Editing a minibinder against a DUF4325 domain-containing protein

Our target was a DUF4325 domain-containing protein from Alphaproteobacteria. The site lay across several loops rich in glycine and proline, together with parts of the neighbouring helices.

The target had this sequence: MTTSINIARDYTPYPGGRYPEDGKGNGTTFREKFLLPIIREGKTADVVLDGAAGYPSSFLDEAFAGLVRNEGFTPEQVLAAFHFVATQPGFGRFILLVEDFIRKASPEGARTRGH

The starting design, a helical minibinder of 66 residues, had this one: PADDMTDEEFRRDVMRRYLETLRRIASGNGEPDDEEAAINLAQLMLPSPREAREEVEARLRVLRAQ

Co-folded model of the target and the binder:
């Protein structure tokens, strides 16, 4: 069953920043509370972007590309788990941006999982 | 229609909404979340949350002095 995450309704209409010291709408908190429970269980979610004021790059990068960098998922796993939905004029650019961040991410302090 | 905006049009729209929000705050007509909204909009244009917050504070100081 596919979960639906509406960032504006379920988290904040004002996402921004990377870390808790940046504010309540930061990407680390969002990743930990909403994204990790989905992807760790092998589930999928629609991520609805409409309703927010906008999506700063720092938020998108830390929330979604942080799954690759900090949690060790592959870009393919992240893109398979989260389907982005945007219908507001101009918001399609946030989908392109976040997908680009995910694809370009690599694990920090990467350790090779067994061969 | 969602994909019809150019980057230039989008940035102009963001700047317009940002300045409108600041004017509401400075004139005493602000909504409870307008400061947070202003910081969000500033972050679409500036590289860090700290710079965005400083920018919002600086602009409000100027507008309130008018």
């Amino acid at each position: 069953m596919t979960t639906s995450i509406n960032i504006a309704r379920d988290y904040t209409p004002y996402p921004g920043g990377r870390y808790p010291e940046d504010g309540k709408g930061n990407g680390t908190t969002f990743r930990e509370k909403f994204l990790l429970p989905i992807i760790r269980e092998g589930k999928t979610a629609d991520v609805v972007l409409d309703g927010a004021a906008g999506y700063p790059s720092s938020f998108l990068d830390e929330a979604f590309a942080g799954l690759v960098r900090n949690e060790g998922f592959t870009p393919e796993q992240v893109l398979a788990a989260f389907h982005f939905v945007a219908t507001q004029p101009g918001f399609g650019r946030f989908i392109l941006l976040v997908e680009d961040f995910i694809r370009k991410a690599s694990p920090e302090g990467a350790r090779t999982r067994g061969h | 229609p969602a994909d019809d905006m150019t980057d230039e049009e989008f940035r102009r729209d963001v700047m317009r909404r940002y300045l409108e929000t600041l004017r509401r705050i400075a004139s005493g007509n602000g909504e409870p979340d307008d400061e947070e909204a202003a910081i969000n909009l500033a972050q679409l244009m500036l590289p860090s949350p700290r710079e965005a917050r400083e920018e919002v504070e600086a602009r409000l100081r100027v507008l309130r002095a008018q």

All the structures and effects described here came from computation, and none from experiment.

At the start, the binder's opening loop and first helix met target G90, R93 and F94. Its second helix ran past target Y14 and the loop from A53 to P56, and its third reached target D22. Each mutant was made from the best design up to that point, which I'll call the working design.

The binder was first altered by D33->M and P47->G, and its predicted grip on the target tightened. In a binder loop, methionine lay against target Y14 as aspartate had, perhaps suiting the aromatic ring better for being uncharged. Binder P47, also in a loop, had made no lasting contact, whereas glycine grazed target S58, and nearby binder P49 gained contact with target G17. Neither edit could take the credit alone, and both entered the working design.

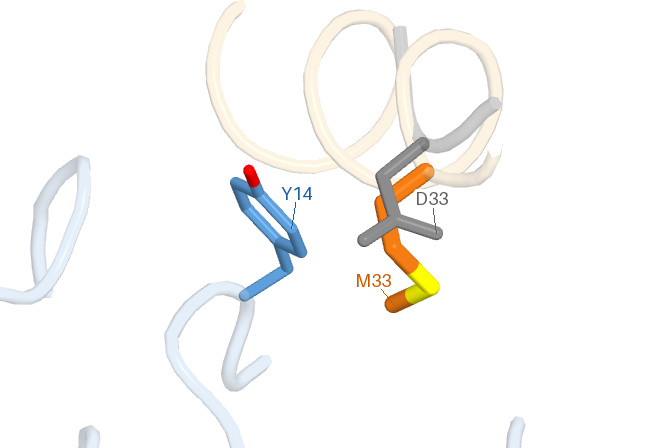
Here is D33->M beside target Y14, with the old side chain in gray, the new one in orange and the target in blue. Here and below, any dashes link polar atoms that lie close in one sampled model; some don't hold up in repeat predictions, and the text doesn't count them.

The F10->D mutant was predicted to bind far less tightly than the working design. Binder F10, in the first helix, had rested against target G90, R93 and F94, and with aspartate there the binder could not be placed reliably. A small, charged side chain was presumably a poor substitute for a broad, nonpolar ring.

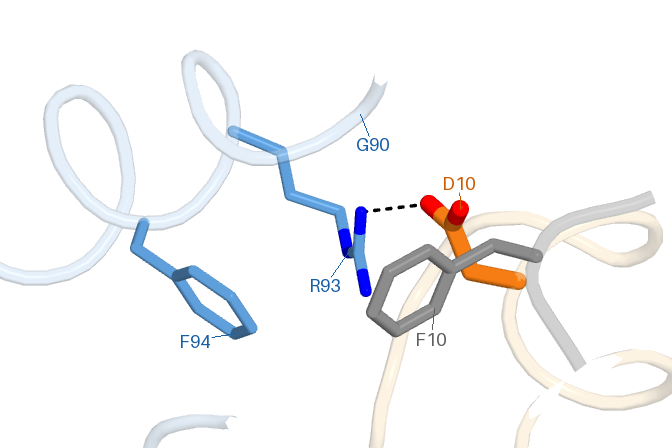
The F10->D edit is shown with target G90, R93 and F94.

F10->Y rendered the binder less potent at binding the target, as modelled. Tyrosine kept the contacts with target R93 and F94 but lost the one with G90. The only chemical difference was a hydroxyl group, which suggested that this spot had little room for a polar addition to the ring. Phenylalanine stayed.

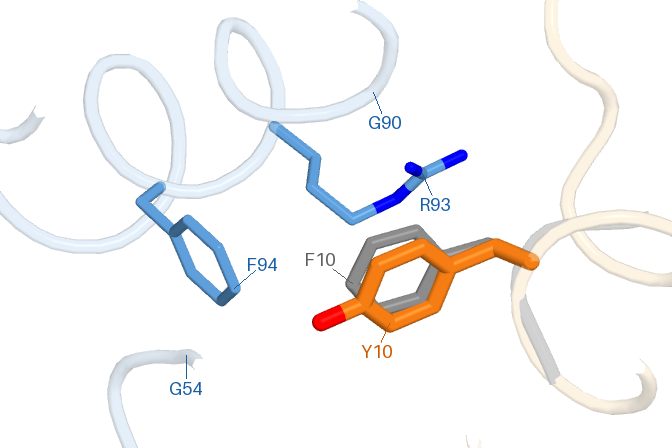
The F10->Y edit appears among target G54, G90, R93 and F94.

For the M33->G mutant, predicted affinity stayed about level with the working design. Methionine had leaned on target Y14, while glycine only brushed it. So the methionine's packing seemed to matter little, and the earlier gain may have come from removing the aspartate or from the edit at binder position 47. The working design kept M33.

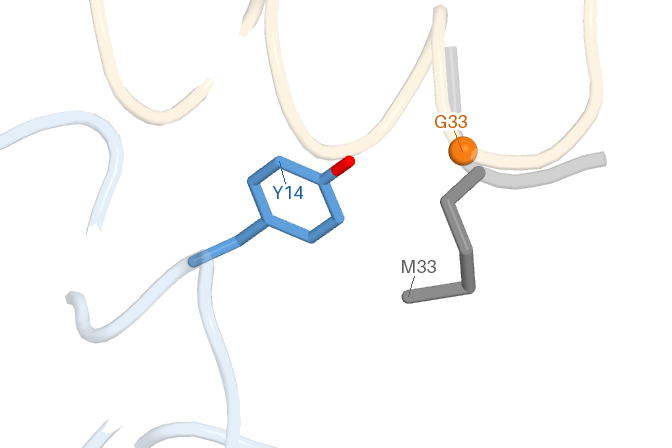
This view shows M33->G next to target Y14.

Much weaker binding was computed for A37->V together with R53->K. Valine, in the binder's second helix, touched target Y14 as alanine had. Lysine, in the third helix, preserved arginine's hydrogen bond to the backbone of target D22. The contacts therefore did not explain the loss, and neither edit was kept.

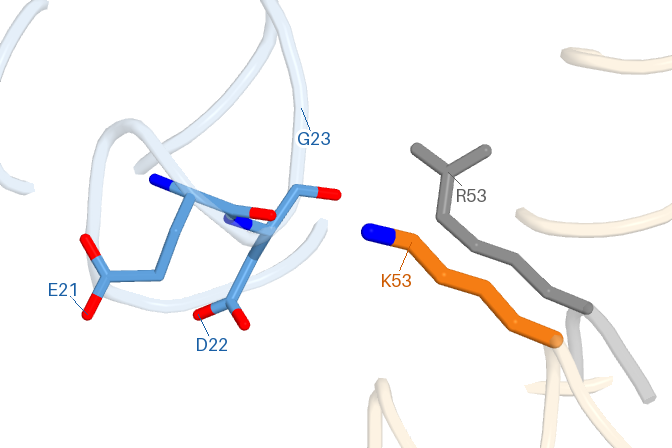
The R53->K edit is shown with target E21, D22 and G23.

The binder was next altered by R53->T, and its modelled grip remained much as it was. The shorter threonine gave up the hydrogen bond to target D22 and found no stable partner, so that bond appeared dispensable. This cast suspicion on the valine in the previous mutant, though without isolating it. The working design was unchanged.

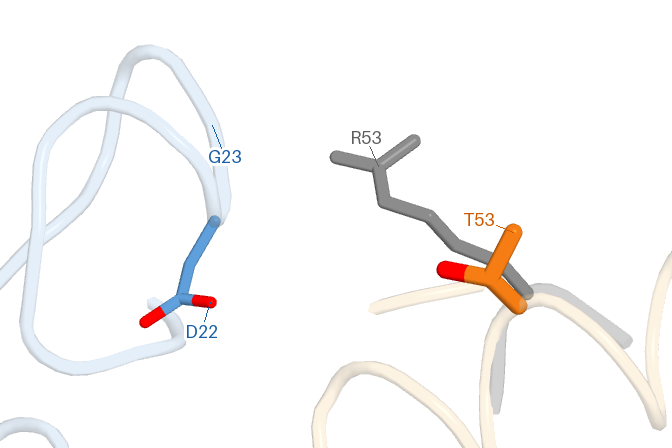
Here R53->T appears with target D22 and G23.

The N40->A mutant was expected to bind about as tightly as the working design. Binder N40, in the second helix, had sat against target Y14 and made hydrogen bonds to the backbone of target P15 and G54. Alanine retained only the Y14 contact, while binder L41 picked up target A53. Perhaps those bonds did little more than repay the cost of taking an amide out of water. The edit was not adopted.

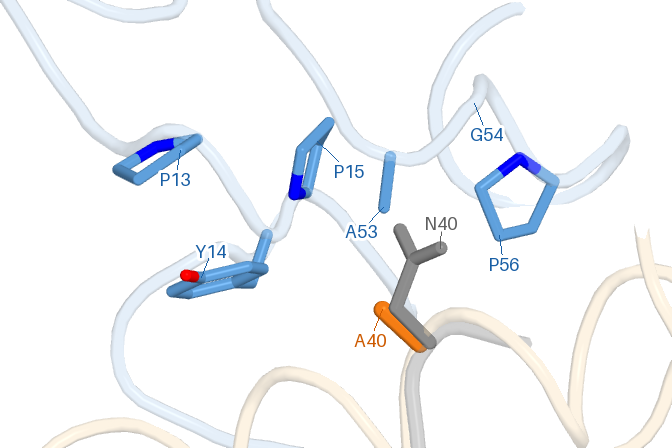
The N40->A edit is shown amid target Y14, P15, A53, G54 and P56.

Together, A37->I and L44->Y rendered the binder far less potent in predicted binding. Both sat in the second helix, where binder A37 had touched target Y14 and binder L44 had nestled among target G54, Y55, P56 and F94. No trustworthy arrangement of the mutant complex emerged. Tyrosine may have been too bulky, or isoleucine awkward beside the target's ring, but the effects could not be separated.

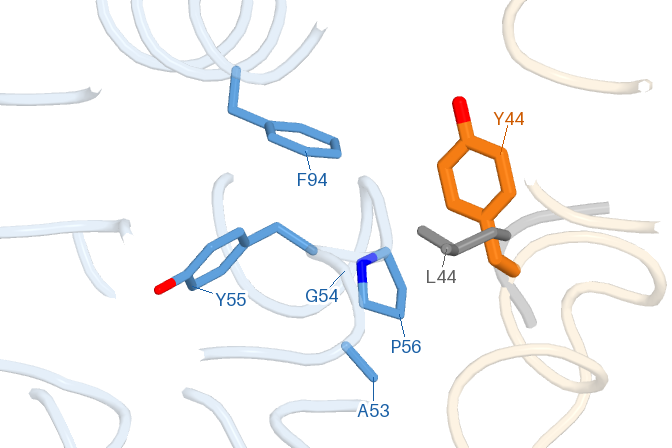
This view shows L44->Y with target A53, G54, Y55, P56 and F94.

For the F10->H mutant, computed affinity fell steeply relative to the working design. Histidine still met target R93, but phenylalanine's contacts with target G90 and F94 were gone. A ring alone was apparently not enough, and this smaller, more polar one probably covered the patch poorly. Again phenylalanine stayed.

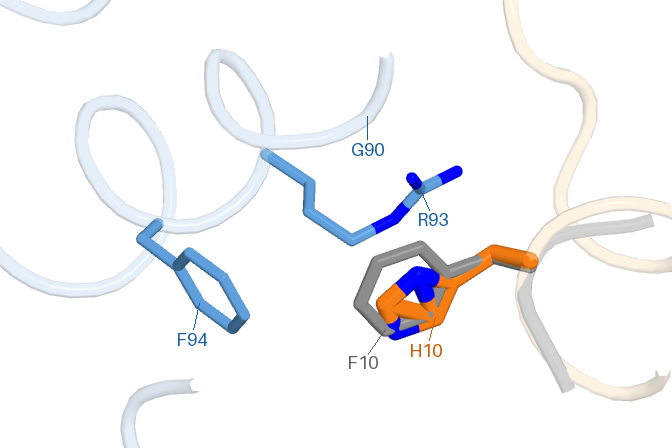
The F10->H edit appears beside target G90, R93 and F94.

Much weaker binding was computed for N40->L. Leucine lost asparagine's backbone hydrogen bonds and pressed against target Y14, P15, A53, G54 and P56, while binder L44 lost contact with target G54. Since alanine had shed the same bonds harmlessly, crowding was the likelier cause, with leucine disturbing the fit of its neighbour on the helix. The edit was discarded.

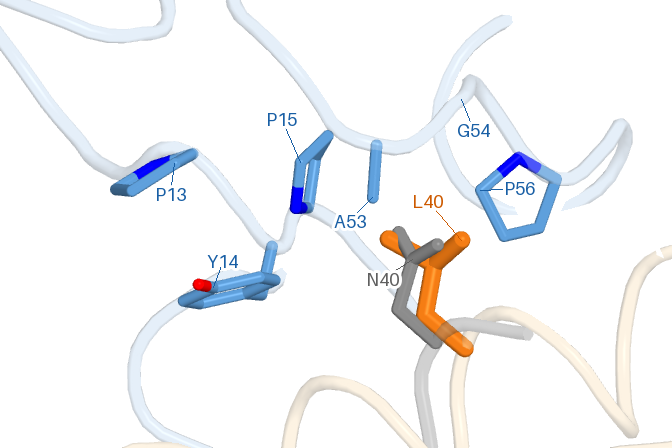
Here is N40->L among target Y14, P15, A53, G54 and P56.

The binder was then altered by D3->Y and L44->W, and its predicted grip loosened greatly. Binder D3, in the opening loop, had only skimmed target P89 and G90, whereas binder L44 had been seated against target G54, Y55, P56 and F94. The mutant's placement was too uncertain to read new contacts from. An oversized tryptophan was a plausible cause, although the loop edit could have contributed, and both were dropped.

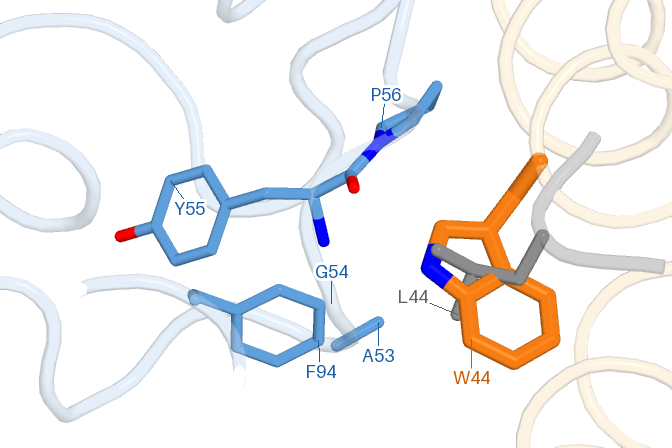
The L44->W edit is shown with target A53, G54, Y55, P56 and F94.

The N40->Y mutant was predicted to bind less tightly than the working design. Tyrosine spread over target Y14, P15, A53, G54 and P56, keeping a backbone hydrogen bond to G54 and trading the one to P15 for one to A53. Binder R17 and L44 both came to rest on target A53, but R17 lost its hydrogen bond there. Tyrosine's own bonds may have partly offset its bulk, which would explain why it fared less badly than leucine. Asparagine stayed.

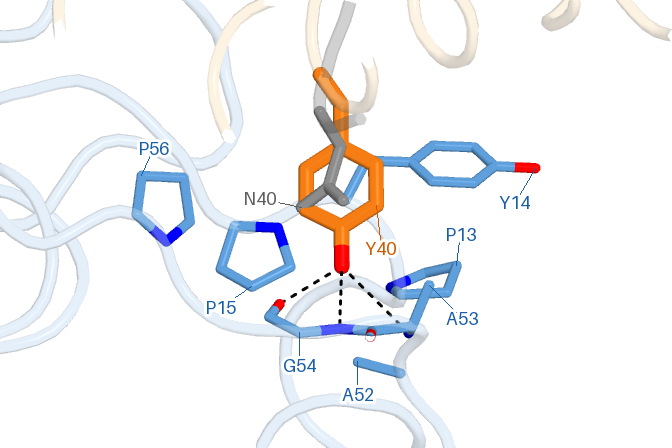
This view shows N40->Y with target Y14, P15, A53, G54 and P56.

M5->V combined with R17->I left the binder far less potent at binding, according to the prediction. Binder M5, in the opening loop, had lain against target G90 and bonded through its backbone to target R93. Binder R17, in the first helix, had donated a hydrogen bond to the backbone of target A53. The mutant gave no dependable structure for the complex. Valine's shorter reach or isoleucine's lack of a side-chain donor might have been responsible, and neither edit went forward.

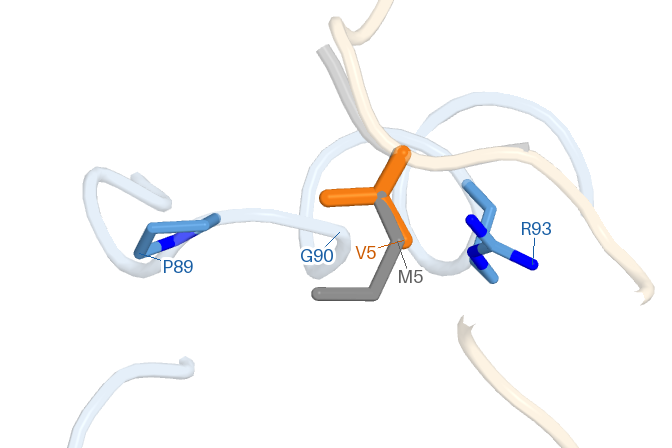
The M5->V edit appears with target P89, G90 and R93.

For the N40->V mutant, modelled affinity held roughly level. Valine lost asparagine's hydrogen bonds but touched target Y14, A53, G54 and P56, and binder L44 kept its contacts. This fitted the idea that compactness mattered more here than polarity, since asparagine, alanine and valine all did about equally well. The working design retained N40.

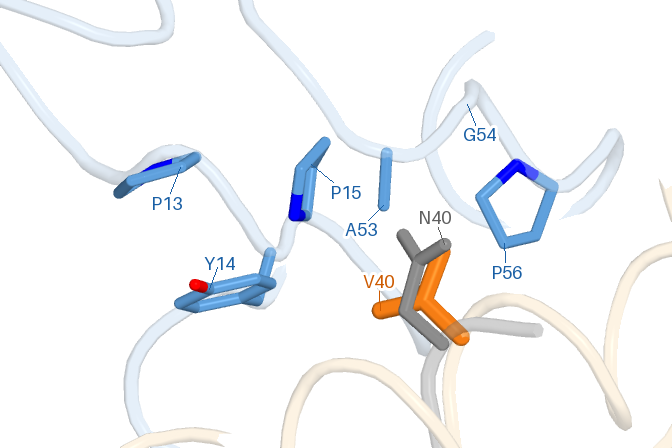
Here N40->V is shown amid target Y14, P15, A53, G54 and P56.

Tighter binding was computed for P49->Y. Proline, early in the binder's third helix, had rested on target G17 and D22. Tyrosine lay against D22 and added a hydrogen bond to its backbone, while binder R53 gave up its own bond there. Offering a broad ring and a hydrogen-bond donor in one residue may have suited this edge of the site. Y49 joined the working design.

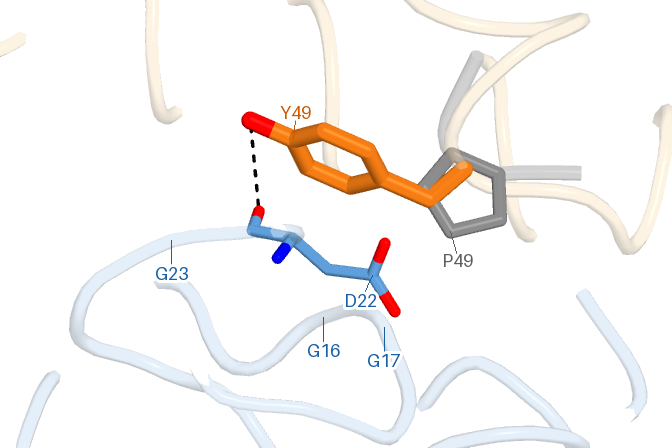
The P49->Y edit is shown with target G16, G17, D22 and G23.

This binder was altered by L44->V, and its expected grip stayed about the same. Valine held on to target G54, Y55 and P56 but no longer reached F94, and binder L41 gained contact with target A53. A smaller nonpolar side chain thus seemed adequate, possibly helped by that neighbour. With no clear gain, leucine remained.

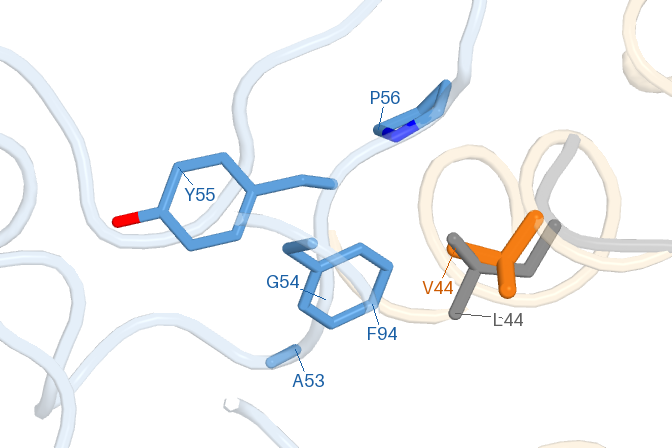
This view shows L44->V among target A53, G54, Y55, P56 and F94.

The A37->K mutant was predicted to bind more tightly than the working design. Lysine met target Y14, as alanine had, and elsewhere binder D3 formed a salt bridge with target R93. Lysine's flexible chain and positive charge could both have suited the aromatic ring, though the contacts did not establish this or explain the distant bridge. The edit was carried forward.

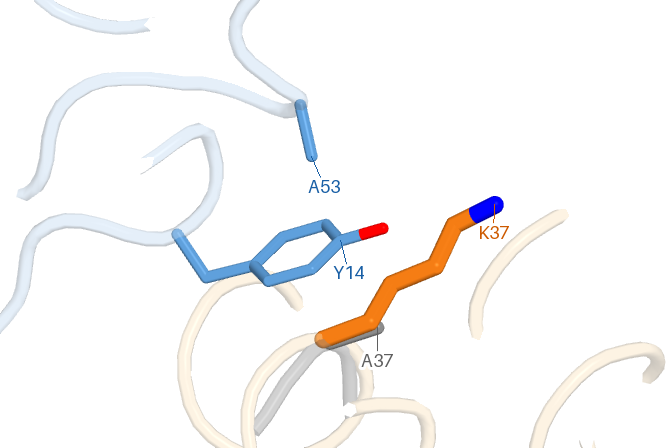
The A37->K edit appears beside target Y14 and A53.

That made the best design overall the one carrying D33->M, A37->K, P47->G and P49->Y. Its predicted binding was far better than that of the starting design, and its interface was modelled with confidence.

Its sequence was: PADDMTDEEFRRDVMRRYLETLRRIASGNGEPMDEEKAINLAQLMLGSYREAREEVEARLRVLRAQ

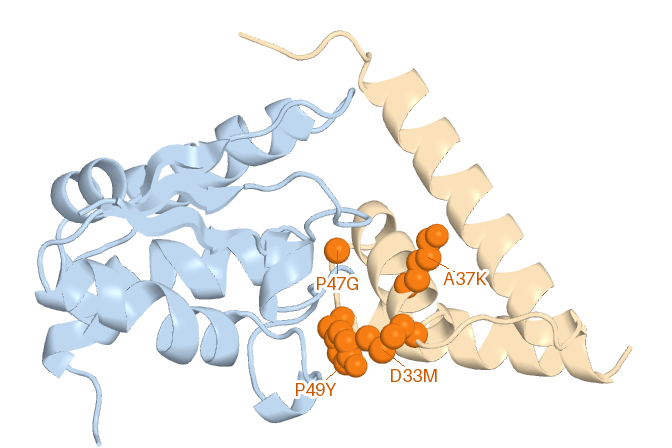
The whole complex is shown with the target in pale blue, the binder in pale orange and the side chains that differ from the start as orange spheres.

So what did this target want from a binder? The predictions most clearly favored phenylalanine at binder position 10, against target G90, R93 and F94. Tyrosine did worse there, and histidine and aspartate much worse. Along the second helix, they favored a compact residue at binder position 40, leucine or valine at 44, and lysine at 37 beside target Y14. They also favored tyrosine at binder position 49, facing target D22, and the pairing of M33 with G47, although glycine served about as well at 33. Binder D7, E36 and Q43 met target R93, Y14 and G17 respectively, but were never edited, so their importance remained untested.

The predictions argued against leucine or tyrosine at binder position 40, even though both touched more of the target. On the weaker evidence of paired edits, they also advised caution with large aromatics at binder position 44, with valine or isoleucine at 37, and with replacing binder M5 and R17 together. Across this site, they seemed to favor side chains that fitted the available space over those that simply made more contact.